Scientist: How does a nanobody grip a patch of small and greasy side chains, exposed backbone and a few charges? That is the problem posed by this site on an HTH IS408-type domain-containing protein from Eubacteriales.

The target sequence is: MVNYREILRLNSLNYTQRQIAASVHSSRNTIREVLEVAAKAGIEWPLDEAATNEVLLATFYPGWNCQ

The starting nanobody is: DVQLVESGGGLVQAGGSLRVSCAASGRIYTLVGMGWFRQAPGKEREFVAAINLFTANTYYADSVKGRFTISRDSAKNTVYLQMNSLKPEDTAVYYCAAARKFPKDLVRRASLYDYWGQGTQVTVSS

Computed backbone of the complex, before any changes:
Amino acid sequence: MVNYREILRLNSLNYTQRQIAASVHSSRNTIREVLEVAAKAGIEWPLDEAATNEVLLATFYPGWNCQ
Amino acid sequence: DVQLVESGGGLVQAGGSLRVSCAASGRIYTLVGMGWFRQAPGKEREFVAAINLFTANTYYADSVKGRFTISRDSAKNTVYLQMNSLKPEDTAVYYCAAARKFPKDLVRRASLYDYWGQGTQVTVSS
């Protein structure tokens, strides 16, 4: 599973998308898409502990995970 | 596909406290924010409070700051409004609202909210 929490955390620390992609072992396109979806939804760091990667996945991609 | 049901309204004397609840059901995993609006007879609907379900950041109208507290349960399907030090001017129908997108600069605008409850009456007697 993509580490959505870590992507958002590292972005809040002003790491570049290339640096984030290397750190979480995801493509730069994945990082860009996650950051765009989160910004449009109003989801930013810091996150409450209840906002797990599983919850973030369901929120970012609801049509993809309802199957 | 999201239903919101308010409860906990009633009659209370000035200076008293009341807690209203909003239970969300349906496709609730799409919700990012929830909030409360109120409408008194002959007045426009006004923002009361809101919470971002992911950051736990809270937002309040100036008229209720320090007296009202918004919170949510850990399952994020129920939101509460604790109303303390109630005044007669707090008398209104209180509406729960929920939004799929919750940018912080727009959370006070009713047009941001996609789903609305039917409201619960709160009456504060002098």

Colleague: The structures and effects here are computed, so real binding may differ. Numbering is sequential along each chain, with no antibody scheme. The site spans two helices and adjoining loops, and each step is compared with the incumbent, the best design so far.

Scientist: Suppose the binder took Val32 to Ala and Phe54 to Leu. Would that be an upgrade?

Colleague: No, a predicted downgrade. Val32 in CDR1 rests against target Ala41 and Ile43, while Phe54 in CDR2 covers target Ile43, Ala51, Val55, Leu56 and Thr59. Shrinking both may sacrifice too much nonpolar contact, and no reliable pose emerges.

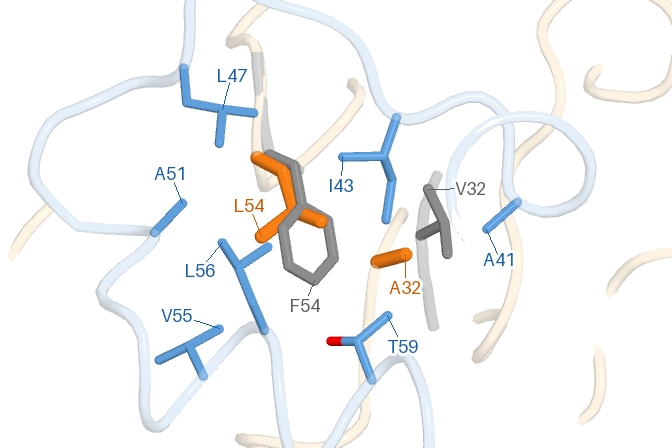
Val32 to Ala and Phe54 to Leu near target Ala41, Ile43 and Val55, with old side chains gray, new ones orange and target residues blue. Here and below, any dashes link polar atoms that lie close in one sampled model; a bond that most other predictions lack is treated as absent in the text.

Scientist: Do Tyr29 to Phe and Val32 to Lys improve binding, or are they a liability?

Colleague: A predicted liability. Tyr29 in CDR1 touches target Ala58 and Pro62 and makes a backbone hydrogen bond to Thr59. Phenylalanine keeps the ring, but lysine brings charge to a nonpolar contact, which could explain the uncertain placement.

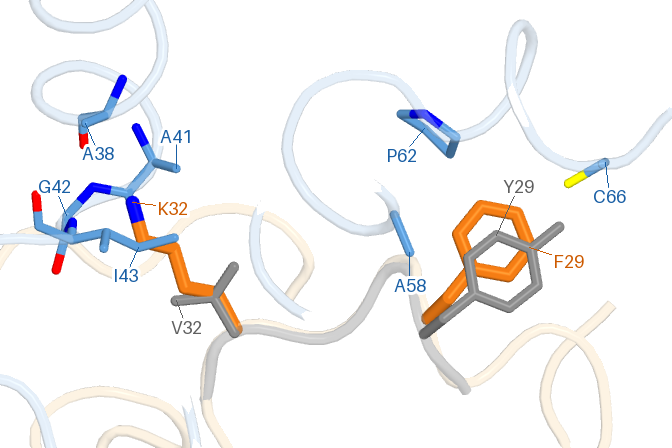
Tyr29 to Phe and Val32 to Lys, overlaid on the earlier pose, near target Ile43 and Ala58.

Scientist: With Thr55 to Val, Ala56 to Pro and Phe102 to Ile, is binding better, worse or the same?

Colleague: Worse, in the model, with no dependable pose. In CDR2, Thr55 grazes target Glu44, Pro46 and Asp48, and Ala56 has no steady partner. Phe102 in CDR3 bonds backbone to backbone with target Ala41. Proline might distort CDR2, but nothing isolates it.

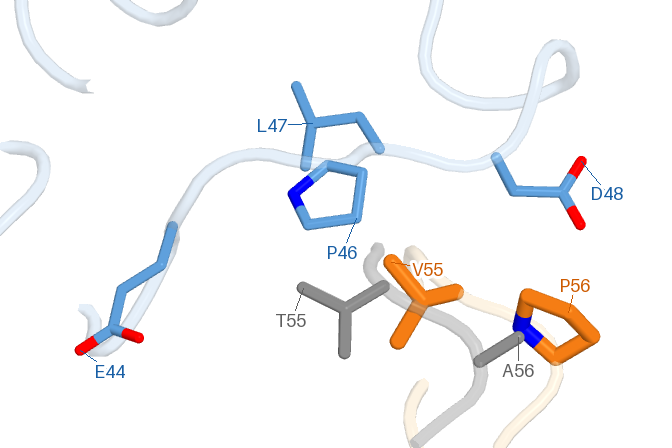
Thr55 to Val and Ala56 to Pro beside target Glu44, Pro46 and Asp48.

Scientist: Tell me whether Arg27 to Phe with Phe54 to Lys gains or loses affinity.

Colleague: It loses predicted affinity and docks uncertainly. Arg27 in CDR1 only brushes target Cys66, so the likelier cost is putting lysine's charge against the greasy patch under Phe54.

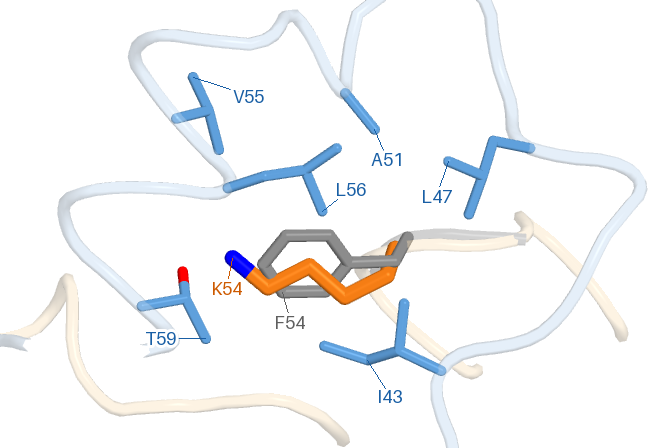
Phe54 to Lys, overlaid on the earlier pose, near target Ile43, Val55 and Leu56.

Scientist: Verdict on Arg27 to Ile, Thr55 to Ser and Phe102 to Leu?

Colleague: Detrimental, as modelled, with no trustworthy pose. Two positions hardly touch the target and the third bonds through its backbone, so the contacts don't explain it.

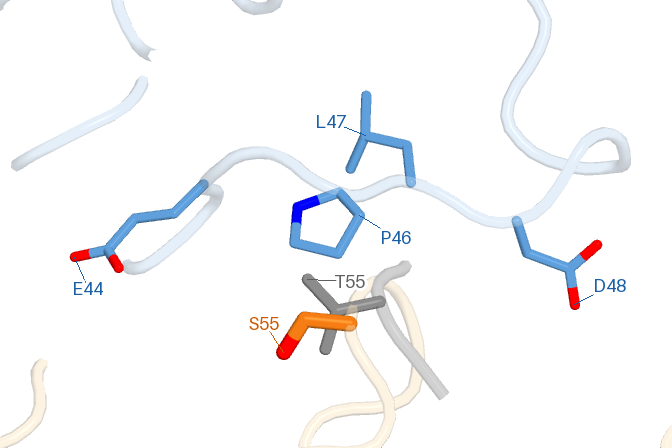
Thr55 to Ser beside target Glu44, Pro46 and Asp48.

Scientist: Would swapping in Phe54 to Leu and Phe102 to Met be an upgrade?

Colleague: No, an expected downgrade. Both rings give way to flexible nonpolar chains, and the placement becomes unreliable. Their backbone bonds to target Asp48 and Ala41 need no ring, so altered packing may be responsible.

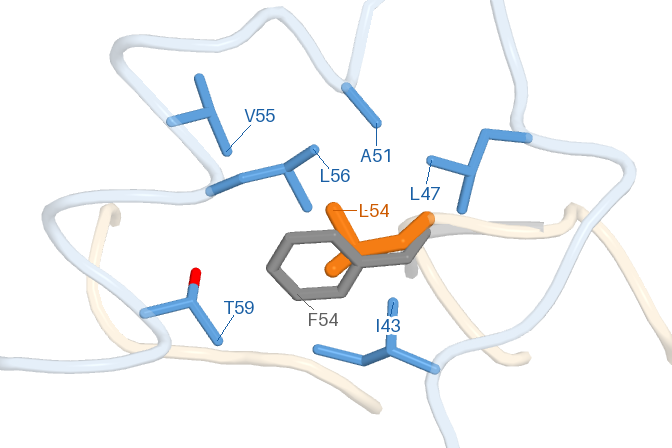
Phe54 to Leu near target Ile43, Ala51 and Val55.

Scientist: Do Asn52 to Thr and Phe102 to Glu help or hurt?

Colleague: They are predicted to hurt, leaving no convincing pose. Asn52 in CDR2 hydrogen bonds to the backbone of target Gly42, which the shorter threonine may not reach. Glutamate also adds charge beside target Ala41.

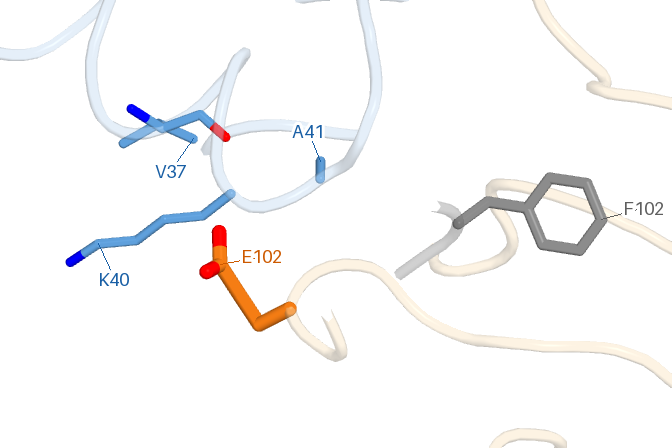
Phe102 to Glu, overlaid on the earlier pose, near target Val37, Lys40 and Ala41.

Scientist: Is Arg27 to Ser with Thr55 to Met better, worse or the same?

Colleague: Better, by prediction, and it becomes the incumbent. Ser27 gives up the faint touch on target Cys66, while Met55 lies against target Glu44, which threonine only skimmed. Methionine's reach may help, though either mutation could be responsible.

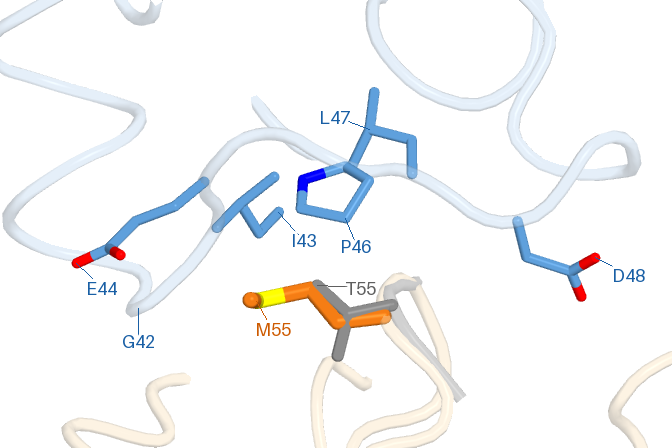
Thr55 to Met beside target Ile43, Glu44 and Pro46.

Scientist: Does Tyr29 to Gln with Phe54 to Val gain or lose affinity?

Colleague: It loses a great deal of predicted affinity. The rings that met target Ala58 and the Ile43 patch become a polar chain and a short one. That may leave too little packing, and the pose is unresolved.

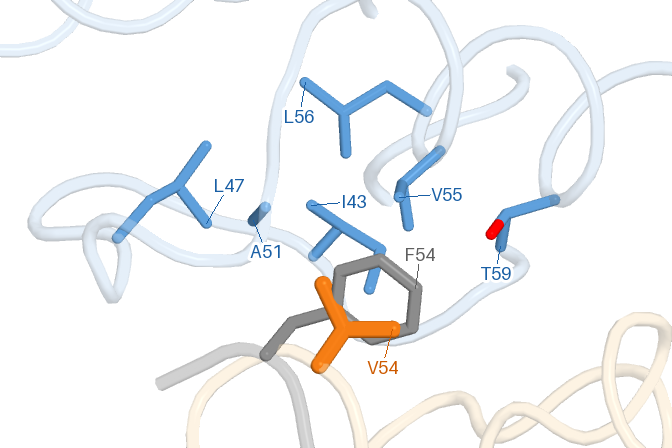
Phe54 to Val near target Ile43, Val55 and Leu56.

Scientist: Verdict on Tyr29 to Asn and Phe54 to Asn?

Colleague: Strongly detrimental in the prediction, with no settled placement. Small amides are probably poor partners for the largely nonpolar surfaces those rings covered.

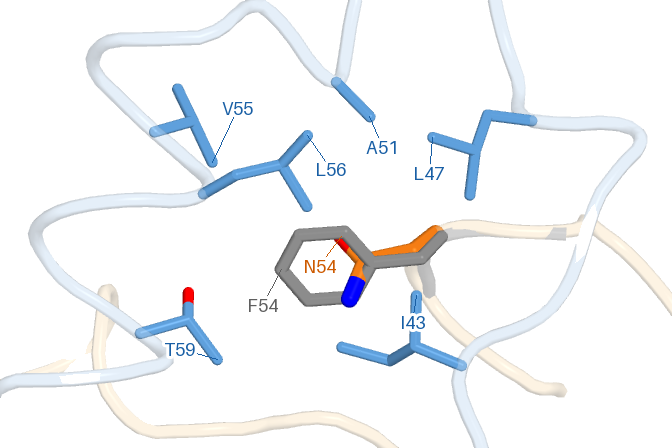
Phe54 to Asn, overlaid on the earlier pose, near target Ile43, Val55 and Leu56.

Scientist: Suppose we had Phe54 to Tyr, Met55 to Ser and Lys101 to Trp. An upgrade?

Colleague: No, a large predicted downgrade, without a credible pose. Tyrosine brings a hydroxyl to the greasy patch, serine lacks methionine's reach toward target Glu44, and tryptophan adds bulk where Lys101 in CDR3 meets target Ala41. Any could contribute.

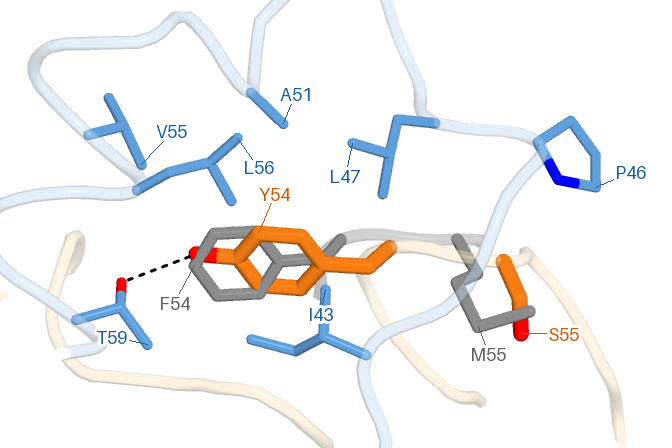
Phe54 to Tyr and Met55 to Ser near target Ile43, Pro46 and Val55.

Scientist: Are Tyr29 to Phe and Asn52 to Asp an improvement or a liability?

Colleague: A serious liability, as computed, and the docking is uncertain. Aspartate cannot donate a hydrogen bond as asparagine can, which may matter at target Gly42. Losing tyrosine's hydroxyl remains a possible cause too.

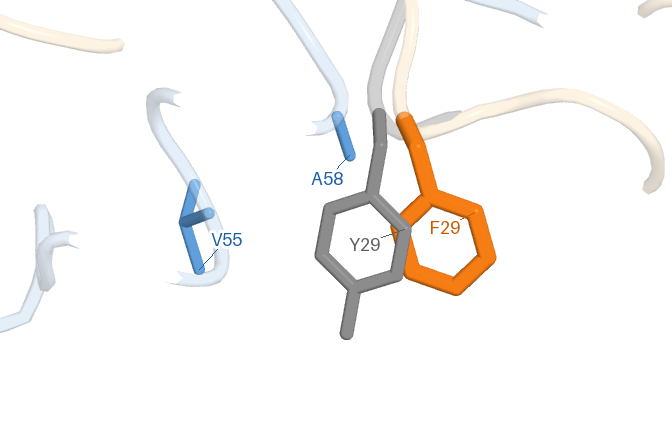
Tyr29 to Phe, overlaid on the earlier pose, near target Val55 and Ala58.

Scientist: Is Met55 to Thr with Ala110 to Leu better, worse or the same?

Colleague: About the same in the model, so the incumbent stays. Threonine again just skims the target loop around Glu44, and position 110 in CDR3 makes no lasting contact either way. That casts doubt on methionine alone explaining the earlier gain.

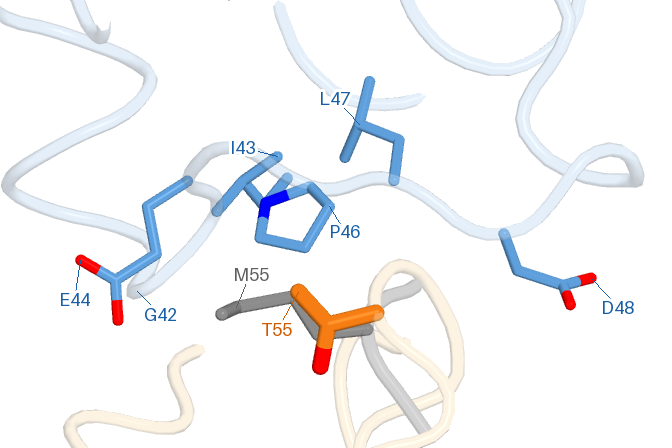
Met55 to Thr beside target Glu44, Pro46, Leu47 and Asp48.

Scientist: Tell me whether Val32 to Phe, Asn52 to Gln and Phe54 to Ile gain or lose affinity.

Colleague: They lose predicted affinity heavily, and no firm pose remains. A ring at 32 could crowd target Ala41 and Ile43, and the longer amide could miss Gly42. Isoleucine's share can't be separated.

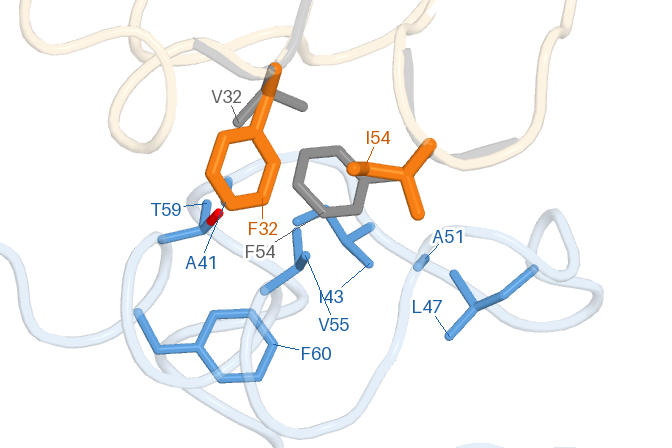
Val32 to Phe and Phe54 to Ile, overlaid on the earlier pose, near target Ala41 and Ile43.

Scientist: Verdict on Thr30 to Gln, Phe54 to Leu and Phe102 to Leu?

Colleague: Beneficial, by prediction, and this is the new incumbent. In CDR1, Thr30 rested on target Pro62, whereas Gln30 brushes Ala58 and Thr59. Leu54 retains target Ile43 and Ala51, both leucines keep their backbone bonds, and Val32 loses target Ala41. Thinner packing doesn't explain a gain. Each leucine appeared in poorer variants, so context seems to matter.

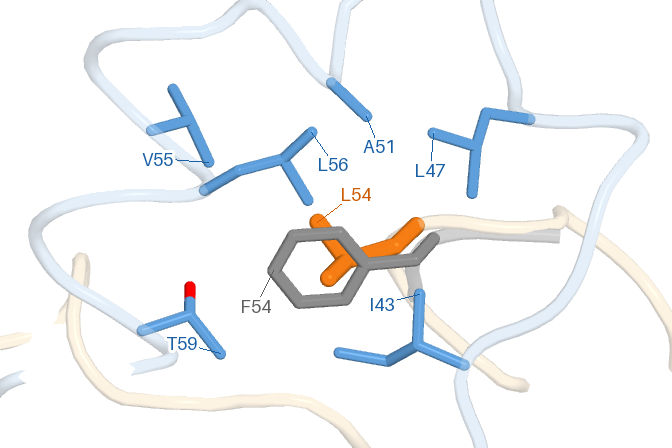
Phe54 to Leu near target Ile43, Ala51 and Val55.

Scientist: Would Val32 to Gln with Lys101 to Arg be an upgrade?

Colleague: No, a steep predicted downgrade. Gln32 meets target Thr59 instead of Ile43, and Arg101 only grazes Lys40 and Ala41. The binder also loses Tyr29's bond to Thr59, Leu102's bond to Ala41 and the salt bridge from framework Arg72 to target Asp48. That suggests the whole interface shifts.

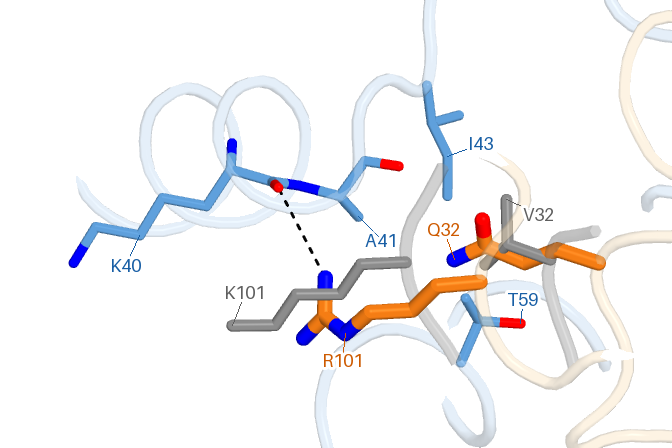
Val32 to Gln and Lys101 to Arg near target Lys40, Ala41, Ile43 and Thr59.

Scientist: Do Tyr29 to Asn, Gln30 to Met and Leu54 to His improve binding?

Colleague: They are a major predicted liability, with no reliable placement. Tyr29's bond to target Thr59 may be disturbed, and polar histidine probably suits target Ile43 and Ala51 less well than leucine. Gln30 had little contact to lose.

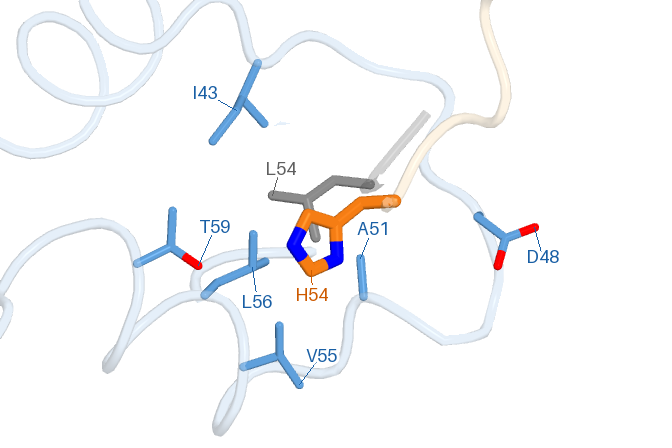
Leu54 to His, overlaid on the earlier pose, near target Ile43, Asp48 and Ala51.

Scientist: Is Tyr29 to Met with Leu54 to Ile better, worse or the same?

Colleague: Better, as modelled, so it takes over as incumbent. Met29 trades the bond to target Thr59 for packing against Val55 and Ala58, where a flexible nonpolar chain plausibly fits well. Ile54 drops target Ala51 but keeps Ile43 and the Asp48 backbone bond. Neither mutation is tested alone.

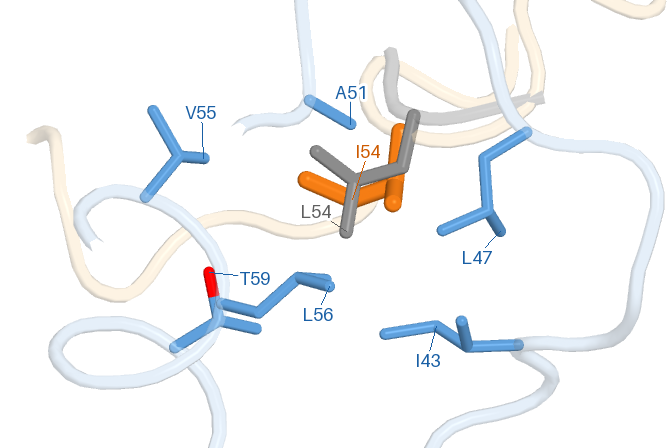
Leu54 to Ile near target Ile43, Ala51 and Val55.

Scientist: Does Ile54 to Val with Leu102 to Tyr gain or lose affinity?

Colleague: It loses much predicted affinity. Both backbone bonds persist, Val54 still touches target Ile43, and Lys101 gains target Lys40, but Met29 loses target Val55. The smaller valine or bulkier tyrosine may tilt the binder, though these modest changes hardly explain so large a drop.

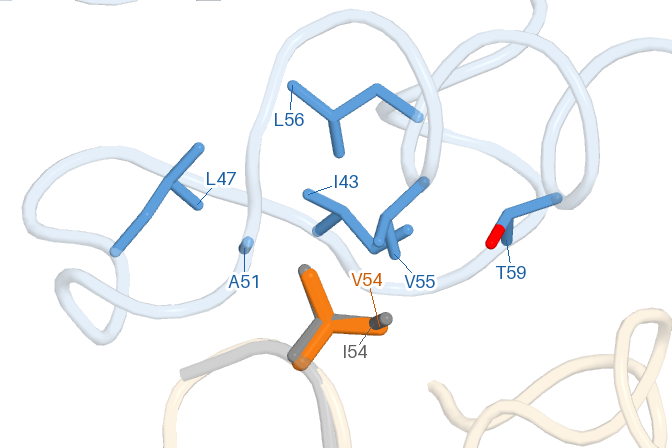
Ile54 to Val near target Ile43, Ala51 and Val55.

Scientist: Which design comes out best overall?

Colleague: The one carrying Arg27 to Ser, Tyr29 to Met, Thr30 to Gln, Phe54 to Ile, Thr55 to Met and Phe102 to Leu. It is predicted to bind far better than the start, with a confidently modelled interface.

Its sequence is: DVQLVESGGGLVQAGGSLRVSCAASGSIMQLVGMGWFRQAPGKEREFVAAINLIMANTYYADSVKGRFTISRDSAKNTVYLQMNSLKPEDTAVYYCAAARKLPKDLVRRASLYDYWGQGTQVTVSS

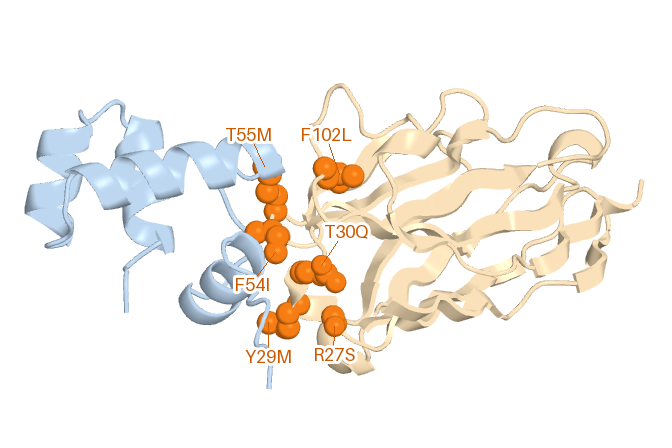
The final complex, with the target pale blue, the binder pale orange and side chains changed from the start as orange spheres.

Scientist: So what does this target want from a binder?

Colleague: The predictions favor moderately sized nonpolar side chains: Val32, Ile54 and Met55 around target Ile43, and Met29 against target Val55 and Ala58. Position 55 also appears to tolerate threonine. They favor keeping Asn52 for target Gly42, Arg72 for target Asp48 and Lys101 against target Ala41, along with the backbone bonds from Ile54 to Asp48 and Leu102 to Ala41.

They disfavor polar or charged residues at 32 and 54, small polar ones at 29, valine at 54, and replacing Val32, Asn52 or Lys101. Every step combines mutations, so these preferences are inferences that depend on the neighboring residues.